Engineer: The target is a Mycobacterium protein of the polyketide cyclase / dehydrase and lipid transport family: MSSLVGGLVSPAAIRASVTEYDGRDEAATAWTVYAVTGTALAYVDVAFDQRDYTLEVERDVPMYRGQYANATVRAAWVRPLHRITELTIGERGLTEHGRWVFAAKVWFADVAEPVALPDQTRIYNEHQLDRVDALLHAIRDAIGAAPG

The starting design is a 67-residue minibinder: MPLTPRELLERALSGPRPGDSPRIARLMRERYESDDPEGQFELARAVAAFVAARTGSEELLRVVLDS

Folding the sequences together gives this model.
């Protein structure tokens, strides 16, 4: 990653992000993050072995044995935006309020599998939809700025 | 007093000491439920920093620290 010069505009500052939480399996509660900076798309997926910590759960852990919550990193990578070759739109939908929602994928040079972005057709929270829109816009801007 | 993203993930990385885990889990959930865009960026950084530390990824750490 190159840093900008002069005014020290921080291009690595996260410009858009989407965080998802999946607590349906209380033994493997998952956090996923998509984050776009001026130069990169970062993705992480981590699962913790408990959904919520409570005083009862901590009391059941023998303090004299020093136990703690475990986490499994299921995916982690950073890829340069300039390596994106294509953004494809798969499923499209329309909400009851007339809002377009998308299931989009990002394709990277020399990577066979595309990256699925958060599927807006399955998101109902308006603020989360806005965050995915911002993520899509940031990626599109990076592709459109390929010469400069 | 909100914890910085680094402090939040340092607690998560250290594992729970007696009495610490409920506070850490609650703080992560509170940030996730926030409508505040800065709260969402802090959460994203916190999760990414945790993963960077766990995996040793310098690239991911730069994303977190340079932001």
């Amino acid at each position: 990653m190159s840093s900008l010069v002069g005014g020290l505009v921080s291009p690595a500052a996260i410009r858009a992000s989407v965080t998802e939480y999946d607590g349906r399996d209380e033994a493997a509660t998952a956090w996923t993050v998509y984050a776009v900076t001026g130069t990169a798309l970062a993705y992480v997926d981590v699962a913790f072995d408990q959904r919520d910590y409570t005083l009862e759960v901590e009391r059941d852990v023998p303090m004299y044995r020093g136990q703690y919550a475990n986490a499994t990193v299921r995916a982690a990578w950073v890829r340069p935006l300039h390596r994106i070759t294509e953004l494809t739109i798969g499923e499209r939908g329309l909400t009851e309020h007339g809002r377009w929602v998308f299931a989009a994928k990002v394709w990277f040079a020399d990577v066979a599998e595309p990256v699925a972005l958060p599927d807006q057709t399955r998101i109902y929270n308006e603020h989360q939809l806005d965050r995915v829109d911002a993520l899509l816009h940031a990626i599109r801007d990076a592709i459109g700025a390929a010469p400069g | 007093m909100p914890l910085t993203p680094r402090e939040l993930l340092e607690r998560a990385l250290s594992g729970p000491r007696p009495g610490d885990s409920p506070r850490i889990a609650r703080l992560m959930r509170e940030r996730y439920e926030s409508d505040d865009p800065e709260g969402q960026f802090e959460l994203a950084r916190a999760v990414a920093a945790f993963v960077a530390a766990r995996t040793g990824s310098e690239e991911l750490l730069r994303v977190v620290l340079d932001s």

How does it sit?

Analyst: All structures and binding outcomes here come from computation, not measurement. Binder helix 2 lies against target Y21, W31 and Y53, with a salt bridge from its R29 to target D52. Helix 3 crosses a nonpolar surface including target V33, V44 and V73, and helix 4 rests on target A42, V44 and V78.

Engineer: What does V47T/L60M do?

Analyst: It is predicted to bind far more weakly than the start. Binder V47 originally sits on target W31 and V33, and binder L60 on target V44 and V78. The variant has no reliable pose. A hydroxyl in nonpolar surroundings or a more flexible methionine could be responsible.

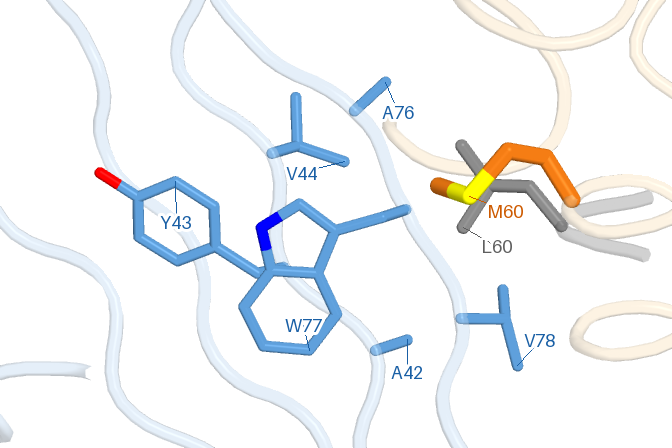
L60M near target V44 and V78, with the old side chain gray, the new one orange and target residues blue. Only one of the repeated predictions is pictured each time, with dashes for its possible hydrogen bonds; the description keeps to bonds found in a majority of the models.

Engineer: From the start again, R29F/R45A/A48T/L60A?

Analyst: Predicted binding is much weaker, and the binder cannot be placed with confidence. R29F removes the charge that pairs with target D52, and L60A shortens the side chain covering target V44 and V78. Those seem likelier causes than the edits at binder R45 and A48, which only graze the target.

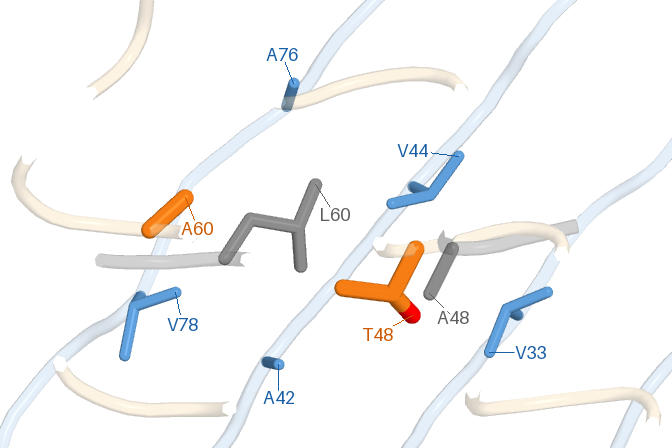
L60A and A48T with target V33, V44 and V78.

Engineer: How about P18Y/S21A/P22Q/V47L?

Analyst: This is predicted to bind more tightly, and becomes the best design so far. Binder Y18 reaches target M63 and hydrogen-bonds to the target's E58 backbone, where proline had no steady contact. Binder Q22 keeps target Y53 and adds E58, while binder A21 brushes target F48. Binder L47 meets target W31 and V33 with a larger nonpolar side chain. Any of these could contribute.

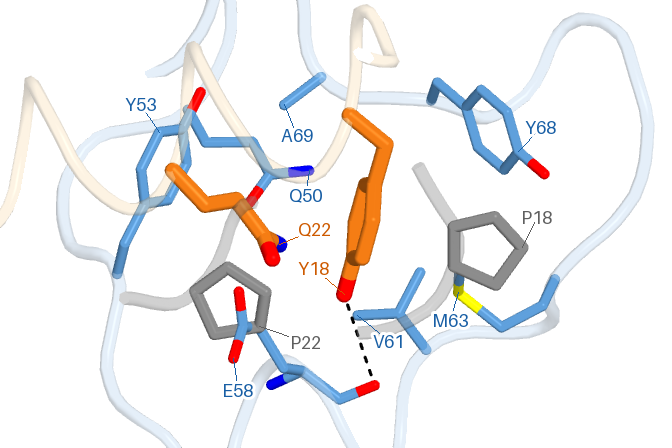
P18Y and P22Q near target Y53, E58 and M63, with the old binder laid onto the new pose.

Engineer: Carrying those forward, what about Q22R/A25K/E59R/S67A?

Analyst: That variant is expected to bind more weakly. Binder residue 22 loses target Y53, although binder K25 adds a hydrogen bond to the target's Q50 backbone. Binder R59 and A67 keep their respective partners, target V78 and I14. The lost aromatic contact or the added positive charge may outweigh the new bond.

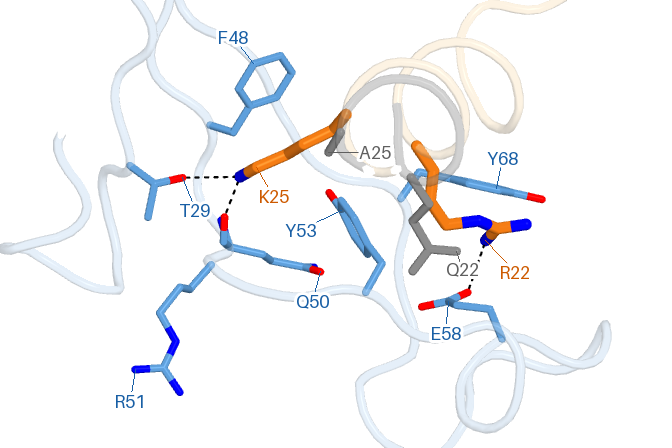
Q22R and A25K with target F48, Q50, Y53 and E58.

Engineer: And L47R/L60Y?

Analyst: Far weaker binding is predicted, with no dependable pose. Arginine brings a charge to where leucine lay on target W31 and V33, and tyrosine brings a bulky ring to the site over target V44 and V78. Burying charge and crowding are both plausible costs.

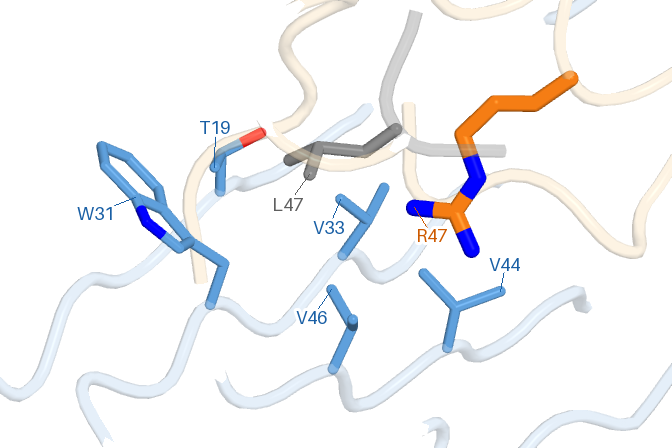
L47R near target W31 and V33, with the variant laid onto the earlier pose.

Engineer: What happens with A25F/M28I/R54L/E59V?

Analyst: It is modelled to bind much more weakly, and its placement is uncertain. Binder A25 fits against target F48 and Y53, where phenylalanine may lack room. M28I puts a branched side chain beside target W31, R54L removes the group that hydrogen-bonds to the target's A71 backbone, and E59V alters a contact with target V78. Their effects cannot be separated.

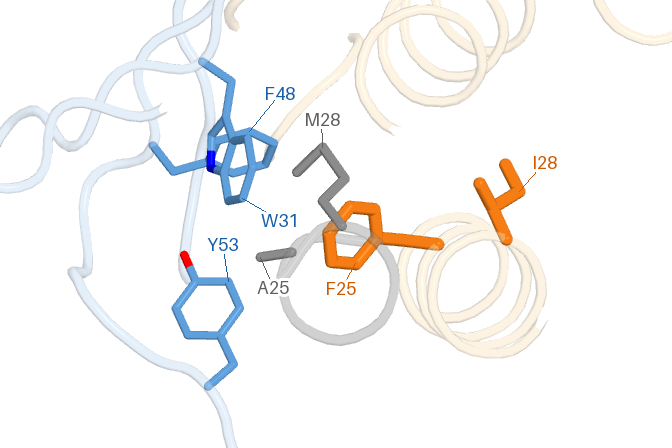
A25F and M28I overlaid on the earlier pose, with target W31, F48 and Y53.

Engineer: How does A21Q/L47E/E59I/D66L fare?

Analyst: Binding is predicted to be far weaker, with no trustworthy pose. L47E is a natural suspect, since a carboxylate would have to shed water against target W31 and V33. But D66L also removes a hydrogen-bond partner for target S10, and A21Q adds bulk near target F48.

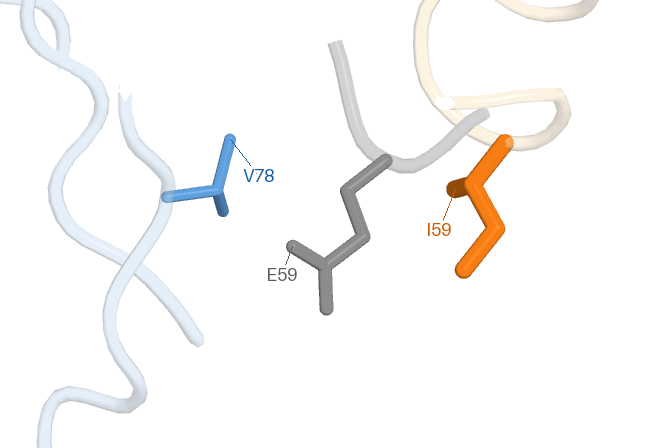
E59I overlaid on the earlier pose beside target V78.

Engineer: What about R17E/Q22H/Y32A/V63L?

Analyst: It is predicted to bind more weakly. The pose shifts, and binder H22 gains hydrogen bonds with target Y53 and Y68. However, Y32A gives up target T19 and Y21, and V63L trades target I14 and T37 for a glancing contact with A42. Binder residue 17 has no steady contact either way. The lost packing may cost more than histidine recovers.

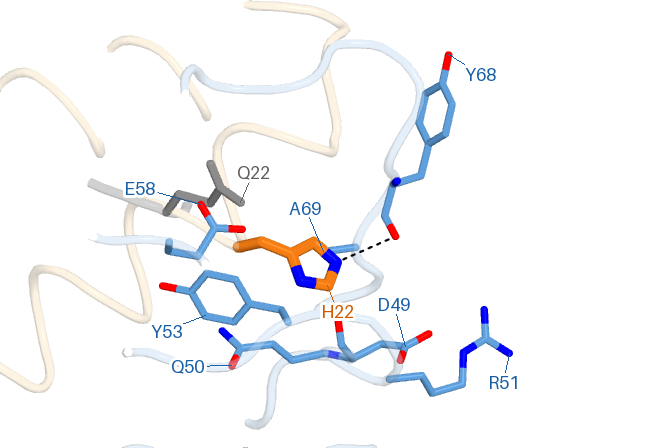
Q22H among target Q50, Y53, Y68 and A69.

Engineer: And A21N/L60Q?

Analyst: The prediction is much weaker binding, without a settled pose. Glutamine is roughly leucine's size, but its amide is probably a poor partner for target V44 and V78. Asparagine also adds polarity where binder A21 skimmed target F48 and Y53, so either edit could matter.

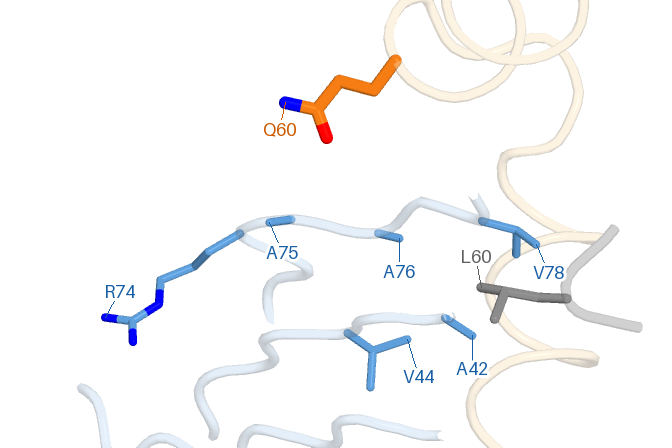
L60Q overlaid on the earlier pose near target V44 and V78.

Engineer: What comes of A44G/E59K?

Analyst: Predicted binding is about the same, so neither edit is kept. Binder G44 still lightly touches target T19 and V33, though binder residues 41 and 44 lose target S17. Binder K59 rests on target V78 as glutamate did, suggesting that this contact depends little on charge.

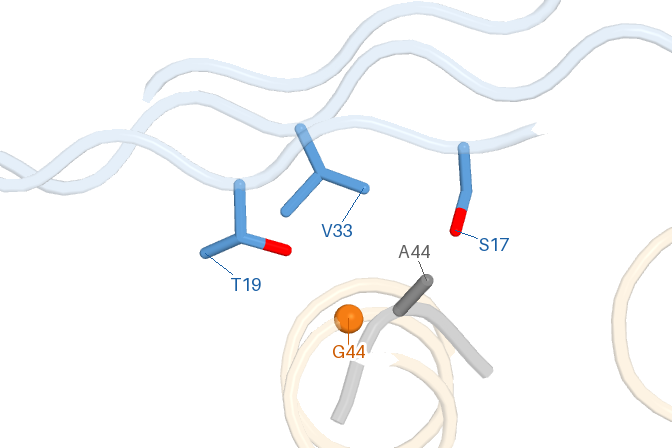
A44G with target S17, T19 and V33.

Engineer: How about V63I/L65R?

Analyst: This pair is predicted to bind more tightly, giving a new best design so far. Binder I63 keeps target I14 and T37 and also reaches V78, so its extra carbon may fill a gap. Binder R62 gains target A12, while binder V51 loses target V46. Binder residue 65 has no steady contact before or after, but an indirect contribution remains possible.

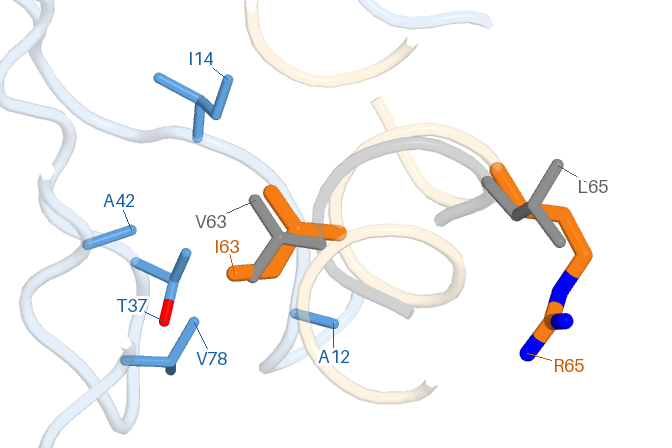
V63I and L65R with target I14, T37 and V78.

Engineer: With that pair kept, R17I/Y18P/F50Q/R54E?

Analyst: It is expected to bind far more weakly, and no clear pose emerges. F50Q removes a ring from target V46 and A71, and glutamate cannot donate the hydrogen bond that binder R54 makes to the target's A71 backbone. Binder R17 and Y18 have little contact by now, making the helix 3 edits the likelier causes.

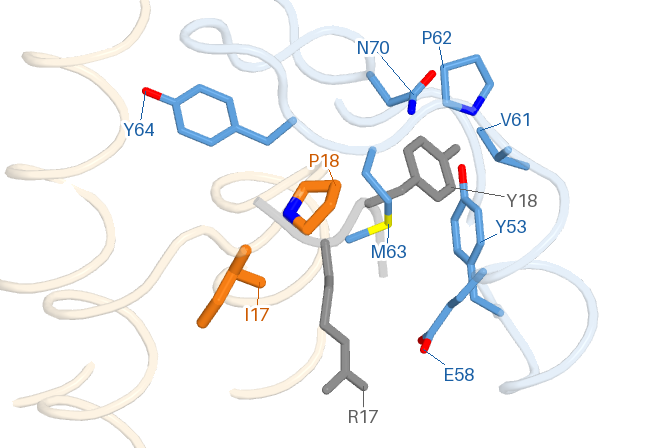
Y18P and R17I overlaid on the earlier pose near target E58, M63 and Y64.

Engineer: What does Y18P/Q40V do?

Analyst: It is predicted to bind far more tightly, and becomes the best design so far. Binder residue 40 leaves target R131 and, as valine, settles on target T19, while binder P18 grazes target E56. The pose shifts: binder R23 gains target L55, binder R29 gains target Y53, and binder D35 loses target H127 and R131. A compact nonpolar residue at 40 may help the helices seat better, though this trial does not isolate it.

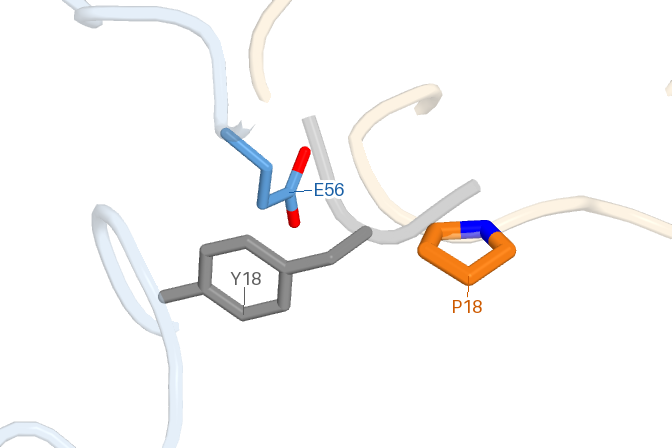
Y18P near target E56, with the old binder laid onto the new pose.

Engineer: Building on that, Q22H/A25L/R29L/D66G?

Analyst: Weaker binding is predicted. Binder H22 and L25 touch more of the target's aromatic residues, but Q22H loses the hydrogen bond to the target's A69 backbone. Binder L29 keeps its aromatic neighbours while losing the salt bridge to target D52 and the hydrogen bond to the target's R51 backbone. D66G loosens contact with target A12. Extra packing apparently fails to replace these interactions.

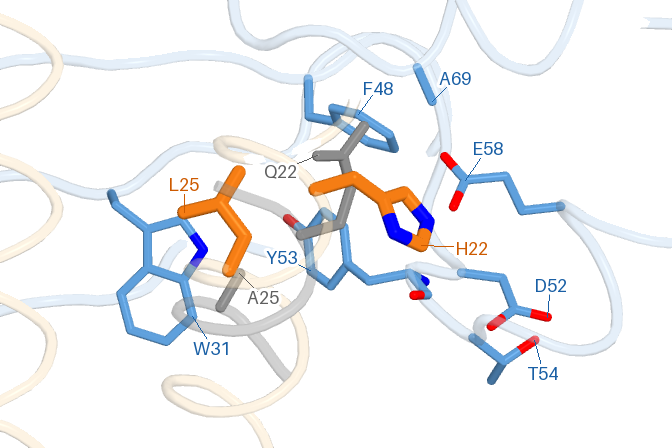
Q22H and A25L with target W31, F48, Y53 and A69.

Engineer: And P18R/R23F?

Analyst: That is computed to bind much more weakly. Binder R18 only brushes target E56 and Y68, and binder F23 lies on target L55 as arginine did. The contacts do not explain the drop.

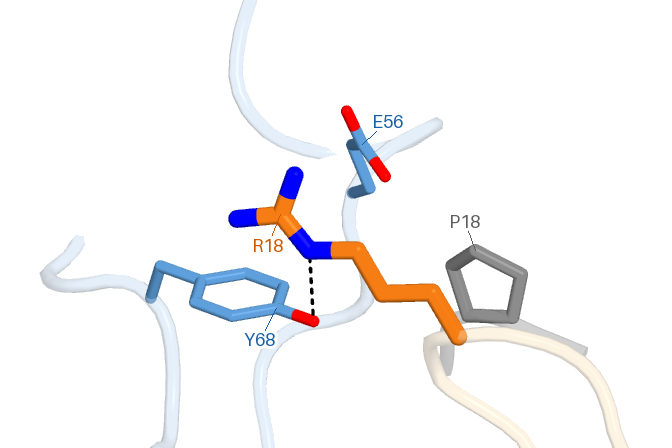
P18R near target E56 and Y68.

Engineer: What about F50Y/R62I?

Analyst: Predicted binding is far weaker. Binder residue 50 has no steady contact as either ring, and R62I loses only a light touch on target A12. The pose shifts, separating binder A21 from target F48 and binder R29 from target Y21, though other contacts form. The effect may be indirect.

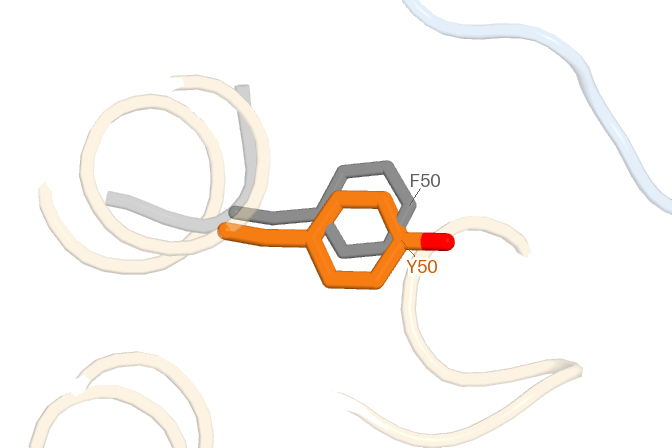
F50Y, with the old binder laid onto the new pose and no target residue close enough to draw.

Engineer: How does R23Y/R26N/A44T/R54V fare?

Analyst: It is predicted to bind far more weakly. R26N exchanges a salt bridge with target E58 for a hydrogen bond to the target's Y53 backbone, and R54V loses the bond to the target's A71 backbone. Binder Y23 keeps target L55, and binder T44 adds a hydrogen bond to target T19. The lost arginine interactions may be worth more than the new bonds.

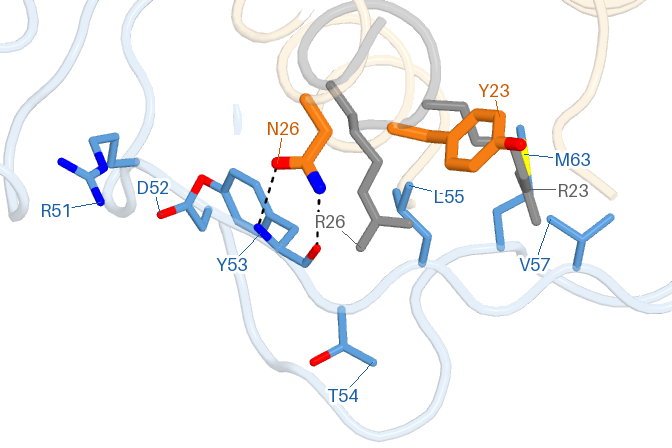
R26N and R23Y near target Y53 and L55.

Engineer: Which design is best overall?

Analyst: The one from the Y18P/Q40V trial, predicted to bind far more tightly than the start, with a confidently modelled interface. It carries S21A/P22Q/Q40V/V47L/V63I/L65R, with binder residue 18 back to proline: MPLTPRELLERALSGPRPGDAQRIARLMRERYESDDPEGVFELARALAAFVAARTGSEELLRIVRDS

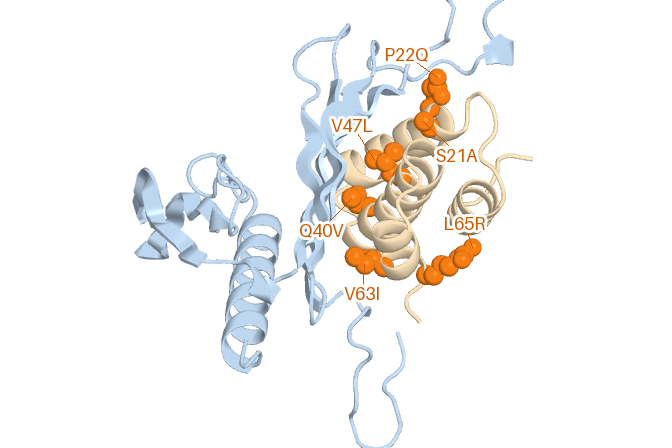
The final complex, with the target pale blue, the binder pale orange and side chains that differ from the start as orange spheres.

Engineer: What does this target want from a binder?

Analyst: The predictions favor moderately sized nonpolar side chains along helices 3 and 4: binder V40 on target T19, binder L47 on target V46, binder V51 and L60 around target V44, and binder I63 against target I14, T37 and V78. Binder F41 also covers target I14.

Along helix 2, they favor small binder residues at 21 and 25 against target F48, and the ring of binder Y32 against target Y21 and W31. Polar side chains have specific partners: binder R26 and R29 pair with target E58 and D52, and binder Q22 and R54 hydrogen-bond to the target backbone at A69 and A71.

They argue against polar or charged residues at binder 47, replacing binder L60, shrinking binder Y32, and trading salt bridges or backbone hydrogen bonds for extra packing. Because every trial combines edits, these preferences for individual positions remain inferences.